The target was a DUF5615 domain-containing protein from the Bacteroidota/Chlorobiota group, a family whose name simply marks a domain of unknown function.

Target: MKIVADESVDYEIVTSLRKNDYIVLAIDELMKSADDERVLNFALQENSMLITEDKDFGELVYRLKKAHLGIVLIRLSGLDSKSKSEIVIKSFKENFEIMKNSFSVISPNLTRIKK

The starting binder was a nanobody, a single antibody domain that grips mostly with three loops, CDR1, CDR2 and CDR3.

Starting nanobody: QVQLVESGGGPVEAGGSLRLSCAASGRTEAIITYAWFRQAPGKEREFLSVLIVPLGRISIADSVKGRFTMSRDPAKITVYLQMNGLKPEDTAVYYCAASTGAFRSLISKPEGYGDWGQGTQVTVSS

Predicted complex (target, then binder):
């Protein structure tokens, strides 16, 4: 399974995931000014989970029960890029299989996963 | 952990055609971008073309547009460079390159690519 990162995701997180052998499709690299619906549909098309730092996008997908292969909401605002990346990598190494088809929230101290 | 092997180079007369192949192996599912570059003796590597795999988008450098085309066979994990109307100034080593990303500012630069083939020589005689 691949990972789609929307434009809200700190690019250091994208590069760190790639260095750790995750396949990341970065919207900032691939699409200019894509709206949320196009990003979500692209993630489905590419058999990918979606990662975002945009709370409103992540929660809207969850509440409206939109089709997805996993949503990861990264809530690490206030941390520097290196710290964010380390936390995200640790969470992905521990939880990647459980995050599939789930709604997950990565916070500084824990990852919460809802099936 | 991607290996790239170019083939199809060789001597050709001016006005002739060649089709270069780049066979990829290893972690090929991680490849986002394939590119062709060439390097003439004493010159820097020159960008020729790029394929962005998830988009199916191909771009060709203006210097060779109309003569060179790029394509991919996903069943064999192979990309091609079709070269028509060859000129002596096309004489170079031709390289296939691959990347796990598609940085827009680096698409046409060697620094954007982490995996390279050994190259195949194309020699165009008058």
């Amino acid at each position: 399974m691949k990972i789609v990162a929307d434009e809200s995701v700190d690019y250091e997180i994208v590069t760190s995931l790639r260095k750790n052998d995750y396949i990341v499709l970065a919207i900032d690299e691939l699409m200019k000014s894509a709206d949320d619906e196009r990003v979500l549909n692209f993630a489905l098309q590419e058999n990918s989970m979606l990662i975002t730092e945009d709370k409103d996008f992540g929660e809207l997908v969850y509440r409206l029960k939109k089709a997805h292969l996993g949503i990861v909401l990264i809530r690490l605002s206030g941390l520097d890029s290196k710290s964010k990346s380390e936390i995200v990598i640790k969470s992905f190494k521990e939880n990647f299989e459980i995050m599939k088809n789930s709604f997950s929230v990565i916070s500084p101290n824990l990852t919460r996963i809802k099936k | 952990q991607v290996q790239l092997v170019e083939s199809g180079g060789g001597p050709v007369e001016a006005g002739g055609s060649l089709r270069l192949s780049c066979a990829a192996s290893g972690r090929t599912e991680a490849i986002i971008t394939y590119a062709w570059f060439r390097q003439a003796p004493g010159k820097e590597r020159e960008f020729l073309s790029v394929l962005i795999v998830p988009l199916g988008r191909i771009s060709i450098a203006d210097s060779v547009k109309g003569r060179f085309t790029m394509s991919r066979d996903p069943a064999k994990i192979t990309v091609y460079l079709q070269m028509n109307g060859l000129k002596p100034e096309d004489t170079a080593v031709y390289y296939c390159a691959a990347s796990t990303g598609a940085f827009r500012s680096l698409i046409s630069k060697p620094e954007g690519y982490g995996d390279w083939g050994q190259g195949t020589q194309v020699t165009v005689s008058s």

Residues are numbered straight along each chain as shown, not by an antibody scheme. Every structure and every effect on binding described here was computed by a model; nothing was measured.

The starting site combined a greasy strand, with the target's Ile23 and Leu25, and helical residues Tyr11, Asp28, Glu29 and Leu30, plus Asp21 in a loop. From the binder's CDR1, Arg27 reached Asp21, Glu29 and Ala30 lay against Ile23, and Ile32 covered Leu25. Leu55 in CDR2 met the target's Leu30. In CDR3, Ala102 used its backbone to hydrogen-bond the target's Glu29, Phe103 sat on Tyr11, and the side chain of Arg104 hydrogen-bonded the backbone of Asp28. Swaps were tried in turn, each candidate built on the incumbent, the best design so far.

The first candidate carried Ala30→Leu in CDR1, where the small alanine rested against the target's Ile23. For binding to the target, the swap was predicted to be harmful, and the incumbent stayed. The model could no longer place the binder with confidence. Leucine is greasy enough for Ile23, so its extra bulk may have been the problem.

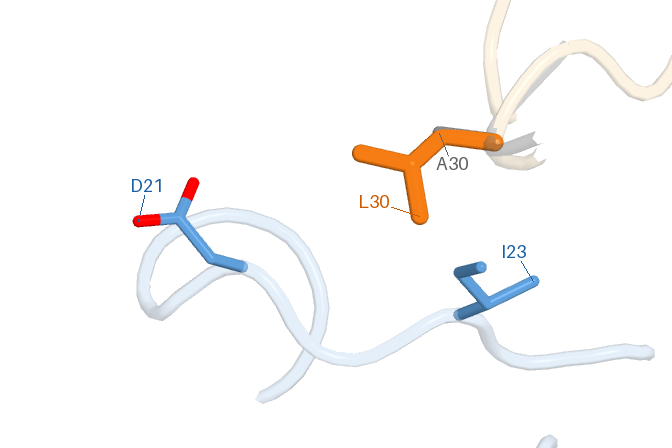
Ala30→Leu near the target's Asp21 and Ile23, with the old side chain gray, the new one orange and the target's residues blue, the variant laid onto the earlier design's pose. In every panel, a dashed line is a polar contact in that particular model; the text counts only contacts that most of the models share.

Next came Gly56→Asn in CDR2, at a position with no steady contact with the target. Modeling suggested that the binder retained about the same affinity, so the swap was not carried forward. Asn56 touched nothing steadily either. The binder's Pro54 did settle against the target's Leu30 and Phe42, a helical residue, but that brought no clear predicted benefit.

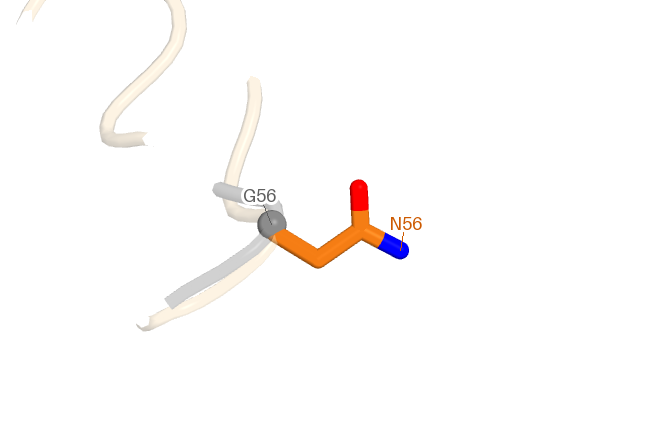
Gly56→Asn in close-up, with no target residue near enough to be drawn.

The following candidate had Ser105→Asp in CDR3, replacing another residue without a steady target contact. The interface was plausibly far more stable after this swap, by the model's estimate, and the candidate became the incumbent. Asp105 itself made no steady contact. Pro54 now packed against the target's Phe42, while Phe103 gave up Tyr11 and lay on the target's Glu29 instead. These modest shifts don't explain so large a gain.

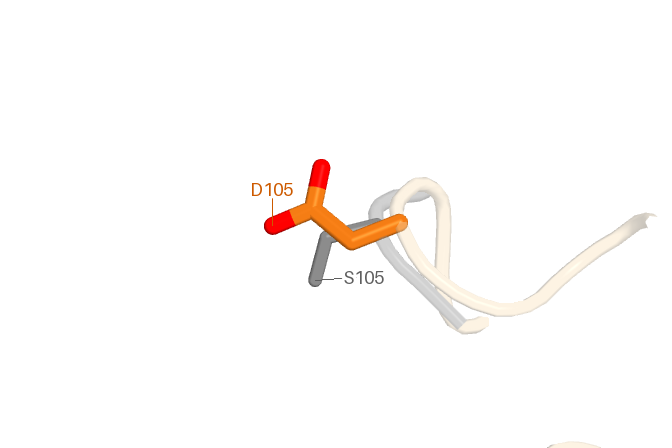
Ser105→Asp in close-up, with no target residue near enough to be drawn.

Phe103→Val then cut back that CDR3 aromatic, which was resting on the target's Glu29. The predicted call was a large reduction in binding, and the incumbent stayed. No trustworthy placement of the binder came out of the model. Valine offers less surface than phenylalanine, which may have mattered in this background, though a single lost contact seems a thin explanation for such a drop.

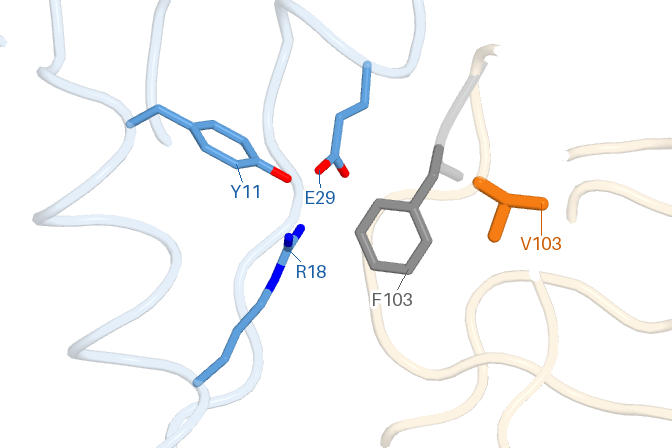
Phe103→Val near the target's Tyr11, Arg18 and Glu29.

Thr100→Arg changed a CDR3 residue that only grazed the target's Arg18 and Val24. Per the model, binding moved upward relative to the incumbent, and the swap was kept. Residue 100 now formed a hydrogen bond to Arg18 through its own backbone. That bond may account for some of the gain, but since it didn't come from the new side chain, arginine's own part remained unclear.

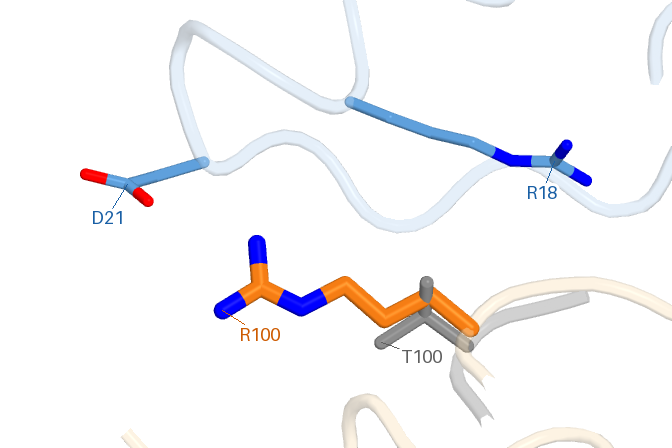
Thr100→Arg near the target's Arg18 and Asp21.

Then came a candidate with four swaps: Ile32→Val, Ile52→Leu, Arg100→Leu and Phe103→Ser. Ile32 had covered the target's Leu25, Ile52 had brushed Leu30, Arg100 had held Arg18 through its backbone, and Phe103 had packed against Glu29. Against the target, the combination made for a far worse binder, by prediction, and was dropped. Val32, Leu100 and Ser103 kept only glancing contacts, and Leu52 had no steady one. Smaller side chains at 32 and 103 plausibly weakened the packing, but the blame can't be divided among the four.

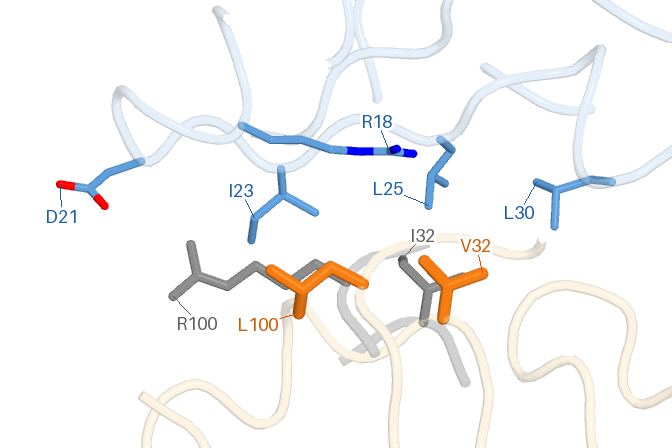
Arg100→Leu and Ile32→Val near the target's Arg18, Asp21, Ile23, Leu25 and Leu30.

Arg57→Lys followed in CDR2, where the arginine lightly touched the target's Leu30. For binding to the target, the swap was predicted to be inconsequential, and it wasn't carried forward. Lys57 lost even that light touch. The positive charge was preserved, and the contact given up had been slight.

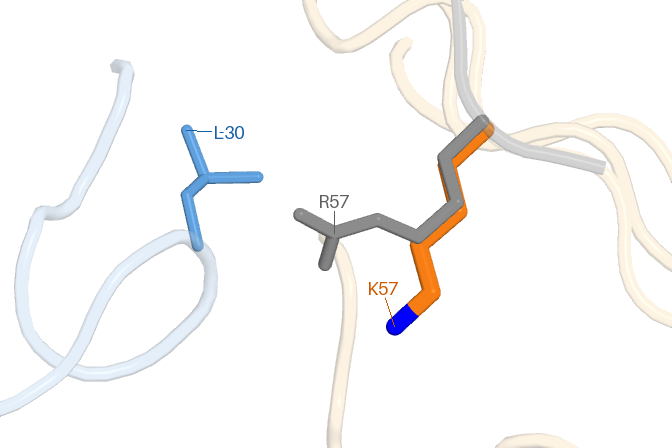
Arg57→Lys near the target's Leu30.

At CDR3 position 100, Arg100→Glu reversed the charge of the residue whose backbone bonded the target's Arg18. Modeling suggested that the binder held about the same affinity, and the incumbent stayed. The backbone hydrogen bond survived, and Glu100 also packed against Arg18, its opposite in charge. Keeping the backbone bond may be why the reversal cost so little.

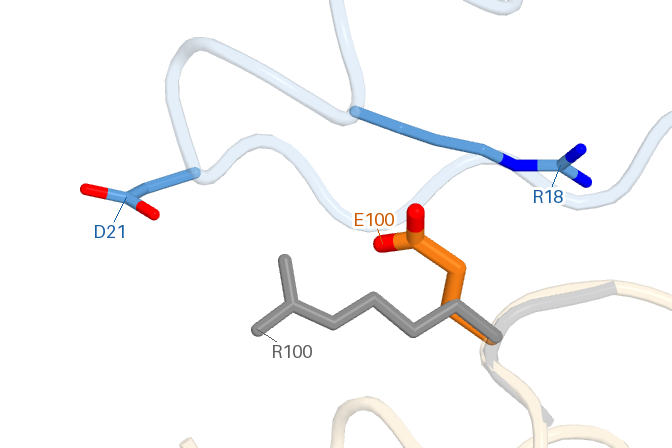
Arg100→Glu near the target's Arg18 and Asp21.

Another group of four joined Arg57→Lys to three CDR3 swaps: Gly101→Ser, Phe103→Val and Ile107→Leu. Arg57 had grazed the target's Leu30, Gly101 had grazed Arg18 and Glu29, Phe103 had packed on Glu29, and Ile107 had no steady contact. The interface was plausibly more stable with all four, the model indicated, and they were carried forward together. Val103 still packed against Glu29, Ser101 kept its light touches, and neither Lys57 nor Leu107 made a steady contact. No single swap can claim the gain. Phe103→Val had looked very poor alone in an earlier background, so its effect seems to depend on its surroundings.

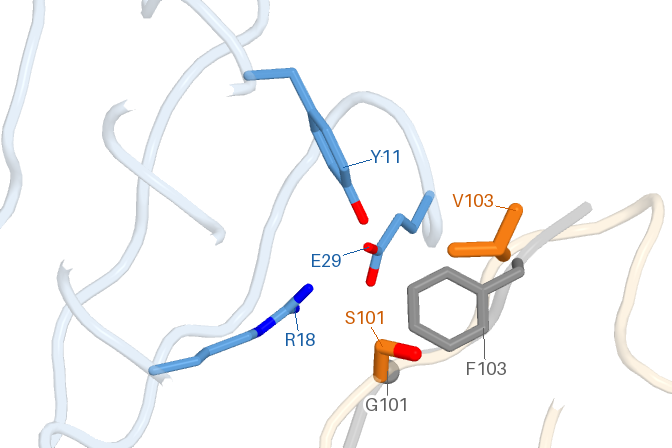
Phe103→Val and Gly101→Ser near the target's Tyr11, Arg18 and Glu29.

The next candidate combined Glu29→Leu and Ile32→Phe in CDR1, Pro54→His in CDR2 and Val103→Tyr in CDR3. The old residues had packed, in that order, on the target's Ile23, on Leu25, on Leu30 with Phe42, and on Glu29. The predicted call was a steep reduction in binding, and all four were dropped. The binder's placement became unreliable. Bulkier rings at 32 and 103 may have crowded the surface, but the candidate can't show which swap did the harm.

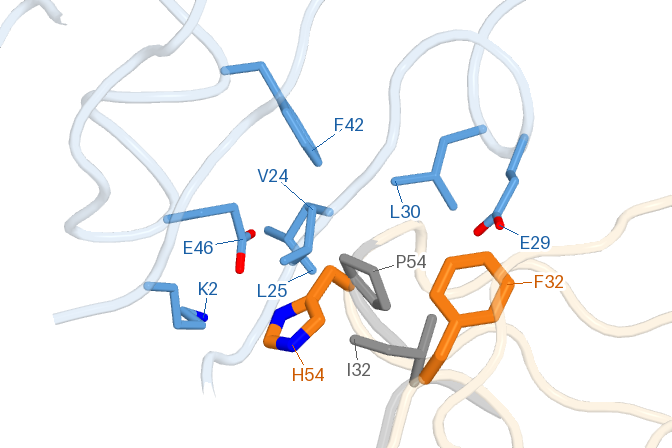
Pro54→His and Ile32→Phe near the target's Lys2, Val24, Leu25, Glu29, Leu30, Phe42 and Glu46, the variant laid onto the earlier design's pose.

Four more swaps came together: Arg27→Leu, Leu55→Ala, Ala102→Trp and Arg104→Gly. Arg27's side chain had hydrogen-bonded the backbone of the target's Asp21 and packed on that residue. Leu55 had packed on Leu30, and Ala102 had bonded Glu29 through its backbone. Arg104's side chain had by now moved to the backbone of Glu29, and it also lay on Lys32 despite their like charges. Per the model, binding moved far downward, and the incumbent stayed. None of these contacts could be confidently placed afterward. Losing two polar, charged side chains plausibly hurt, though the other swaps may have contributed.

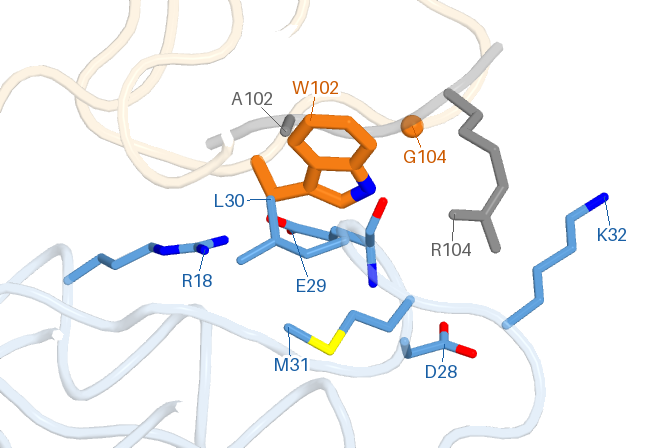
Arg104→Gly and Ala102→Trp near the target's Arg18, Asp28, Glu29, Leu30, Met31 and Lys32, the variant laid onto the earlier design's pose.

Arg104→Tyr tested that CDR3 arginine by itself, with its side-chain bond to the backbone of Glu29 and its packing on Lys32. Against the target, the swap made for a worse binder, by prediction, and it was rejected. Tyr104 found no steady contact, and Arg27 stopped packing on Asp21. Tyrosine lacks arginine's charge and apparently couldn't replace its hydrogen bond here.

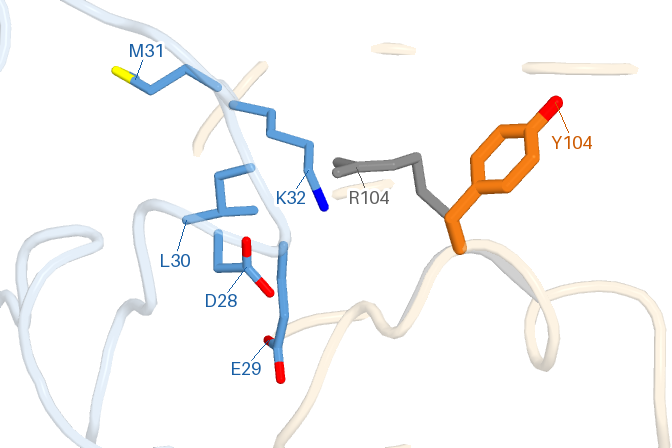
Arg104→Tyr near the target's Asp28, Glu29, Leu30, Met31 and Lys32.

Next, Arg27→Thr, Leu55→Met, Ser101→Ile and Val103→Thr were tried as a set. Arg27 had gripped Asp21, Leu55 had packed on Leu30, Ser101 had grazed Arg18 and Glu29, and Val103 had packed on Glu29. For binding to the target, the set was predicted to be severely harmful, and it was set aside. The model gave no dependable arrangement of the interface. Threonine is shorter than arginine and uncharged, so losing the hold on Asp21 is one plausible cause among four.

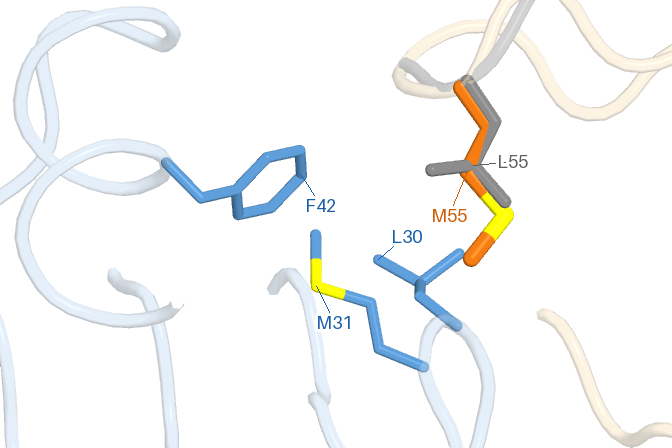
Leu55→Met near the target's Leu30, Met31 and Phe42, the variant laid onto the earlier design's pose.

Val103→Lys placed a positive charge where valine had packed on the target's Glu29. Modeling suggested that the binder kept roughly the same affinity, so the incumbent stayed. Lys103 only skimmed Tyr11 and Glu29. Its attraction to the negative glutamate may have offset the lost packing.

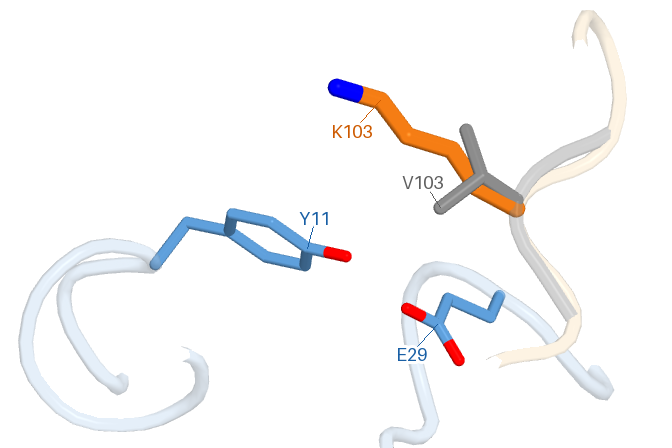
Val103→Lys near the target's Tyr11 and Glu29.

Arg100→Lys returned to a residue whose contacts had grown. In the incumbent, Arg100 bonded Arg18 through both its backbone and its side chain, and formed a salt bridge with Asp21. The interface was plausibly about as stable as before, by the model's estimate, and the swap wasn't adopted. Lys100 retained only the backbone hydrogen bond to Arg18, which suggests that the side chain's additional contacts added little.

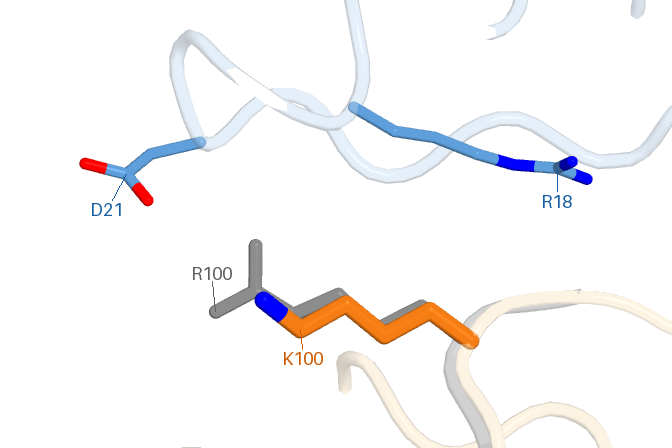
Arg100→Lys near the target's Arg18 and Asp21.

Pro54→Leu altered the CDR2 proline that lay against the target's Leu30 and Phe42. The predicted call was a large loss of binding, and the proline stayed. Leu54 packed on Leu25 and Glu46 instead, while Ile32 came away from Leu25 and Val103 from Glu29. The larger side chain may have taken space that the neighboring loops needed.

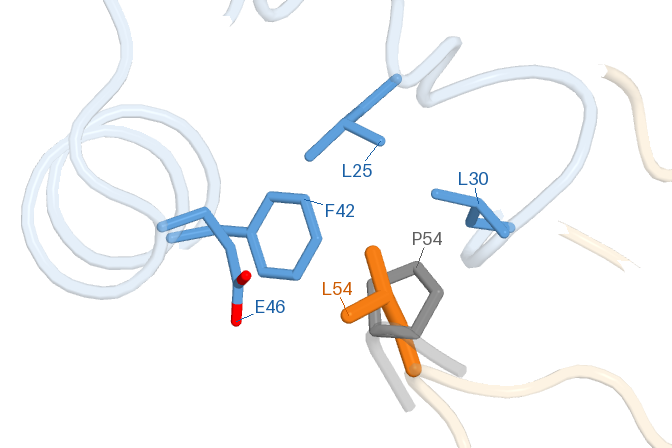
Pro54→Leu near the target's Leu25, Leu30, Phe42 and Glu46.

Ile32→Leu exchanged one greasy CDR1 side chain for another of the same size, over the target's Leu25. Per the model, binding moved neither up nor down to any clear degree, and the incumbent stayed. Leu32 still packed on Leu25, as its similar size and character would suggest.

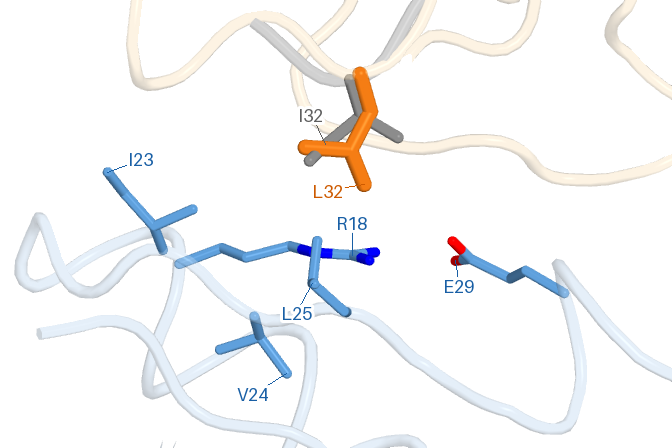
Ile32→Leu near the target's Arg18, Ile23, Val24, Leu25 and Glu29.

The overall best was therefore the incumbent carrying Arg57→Lys, Thr100→Arg, Gly101→Ser, Phe103→Val, Ser105→Asp and Ile107→Leu, predicted to bind far better than the starting nanobody.

Best design: QVQLVESGGGPVEAGGSLRLSCAASGRTEAIITYAWFRQAPGKEREFLSVLIVPLGKISIADSVKGRFTMSRDPAKITVYLQMNGLKPEDTAVYYCAASRSAVRDLLSKPEGYGDWGQGTQVTVSS

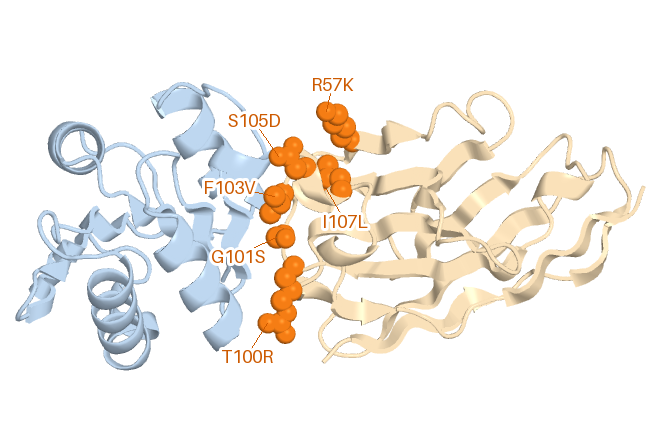
The whole final complex, with the target pale blue, the binder pale orange, and the side chains that differ from the start shown as orange spheres.

What the predictions favor for this target is a greasy center held by polar contacts at its edges. Position 30 wants a small side chain against Ile23, and position 32 a medium-sized greasy one over Leu25, with isoleucine and leucine about equal. In CDR2, proline at 54 suits Leu30 and Phe42, and leucine there is best avoided. Leu55 also packs on Leu30, but its replacements were tried only in groups, so its importance is less certain.

Arginine at 104 has the clearest polar role, since tyrosine alone cost binding. Arg27 looks worth keeping for its hold on Asp21, though it too was changed only alongside other residues. At 100, the backbone bond to Arg18 seems to matter more than the side chain: arginine, lysine and glutamate all kept it and scored alike. Position 103 accepts valine or lysine in the final setting, but its earlier failure as valine warns that such preferences shift with the background. Aspartate at 105 is strongly favored over serine, for reasons the contacts leave open. The main things to avoid are added bulk at position 30, loss of the arginine at 104, and wholesale changes to several contact residues at once.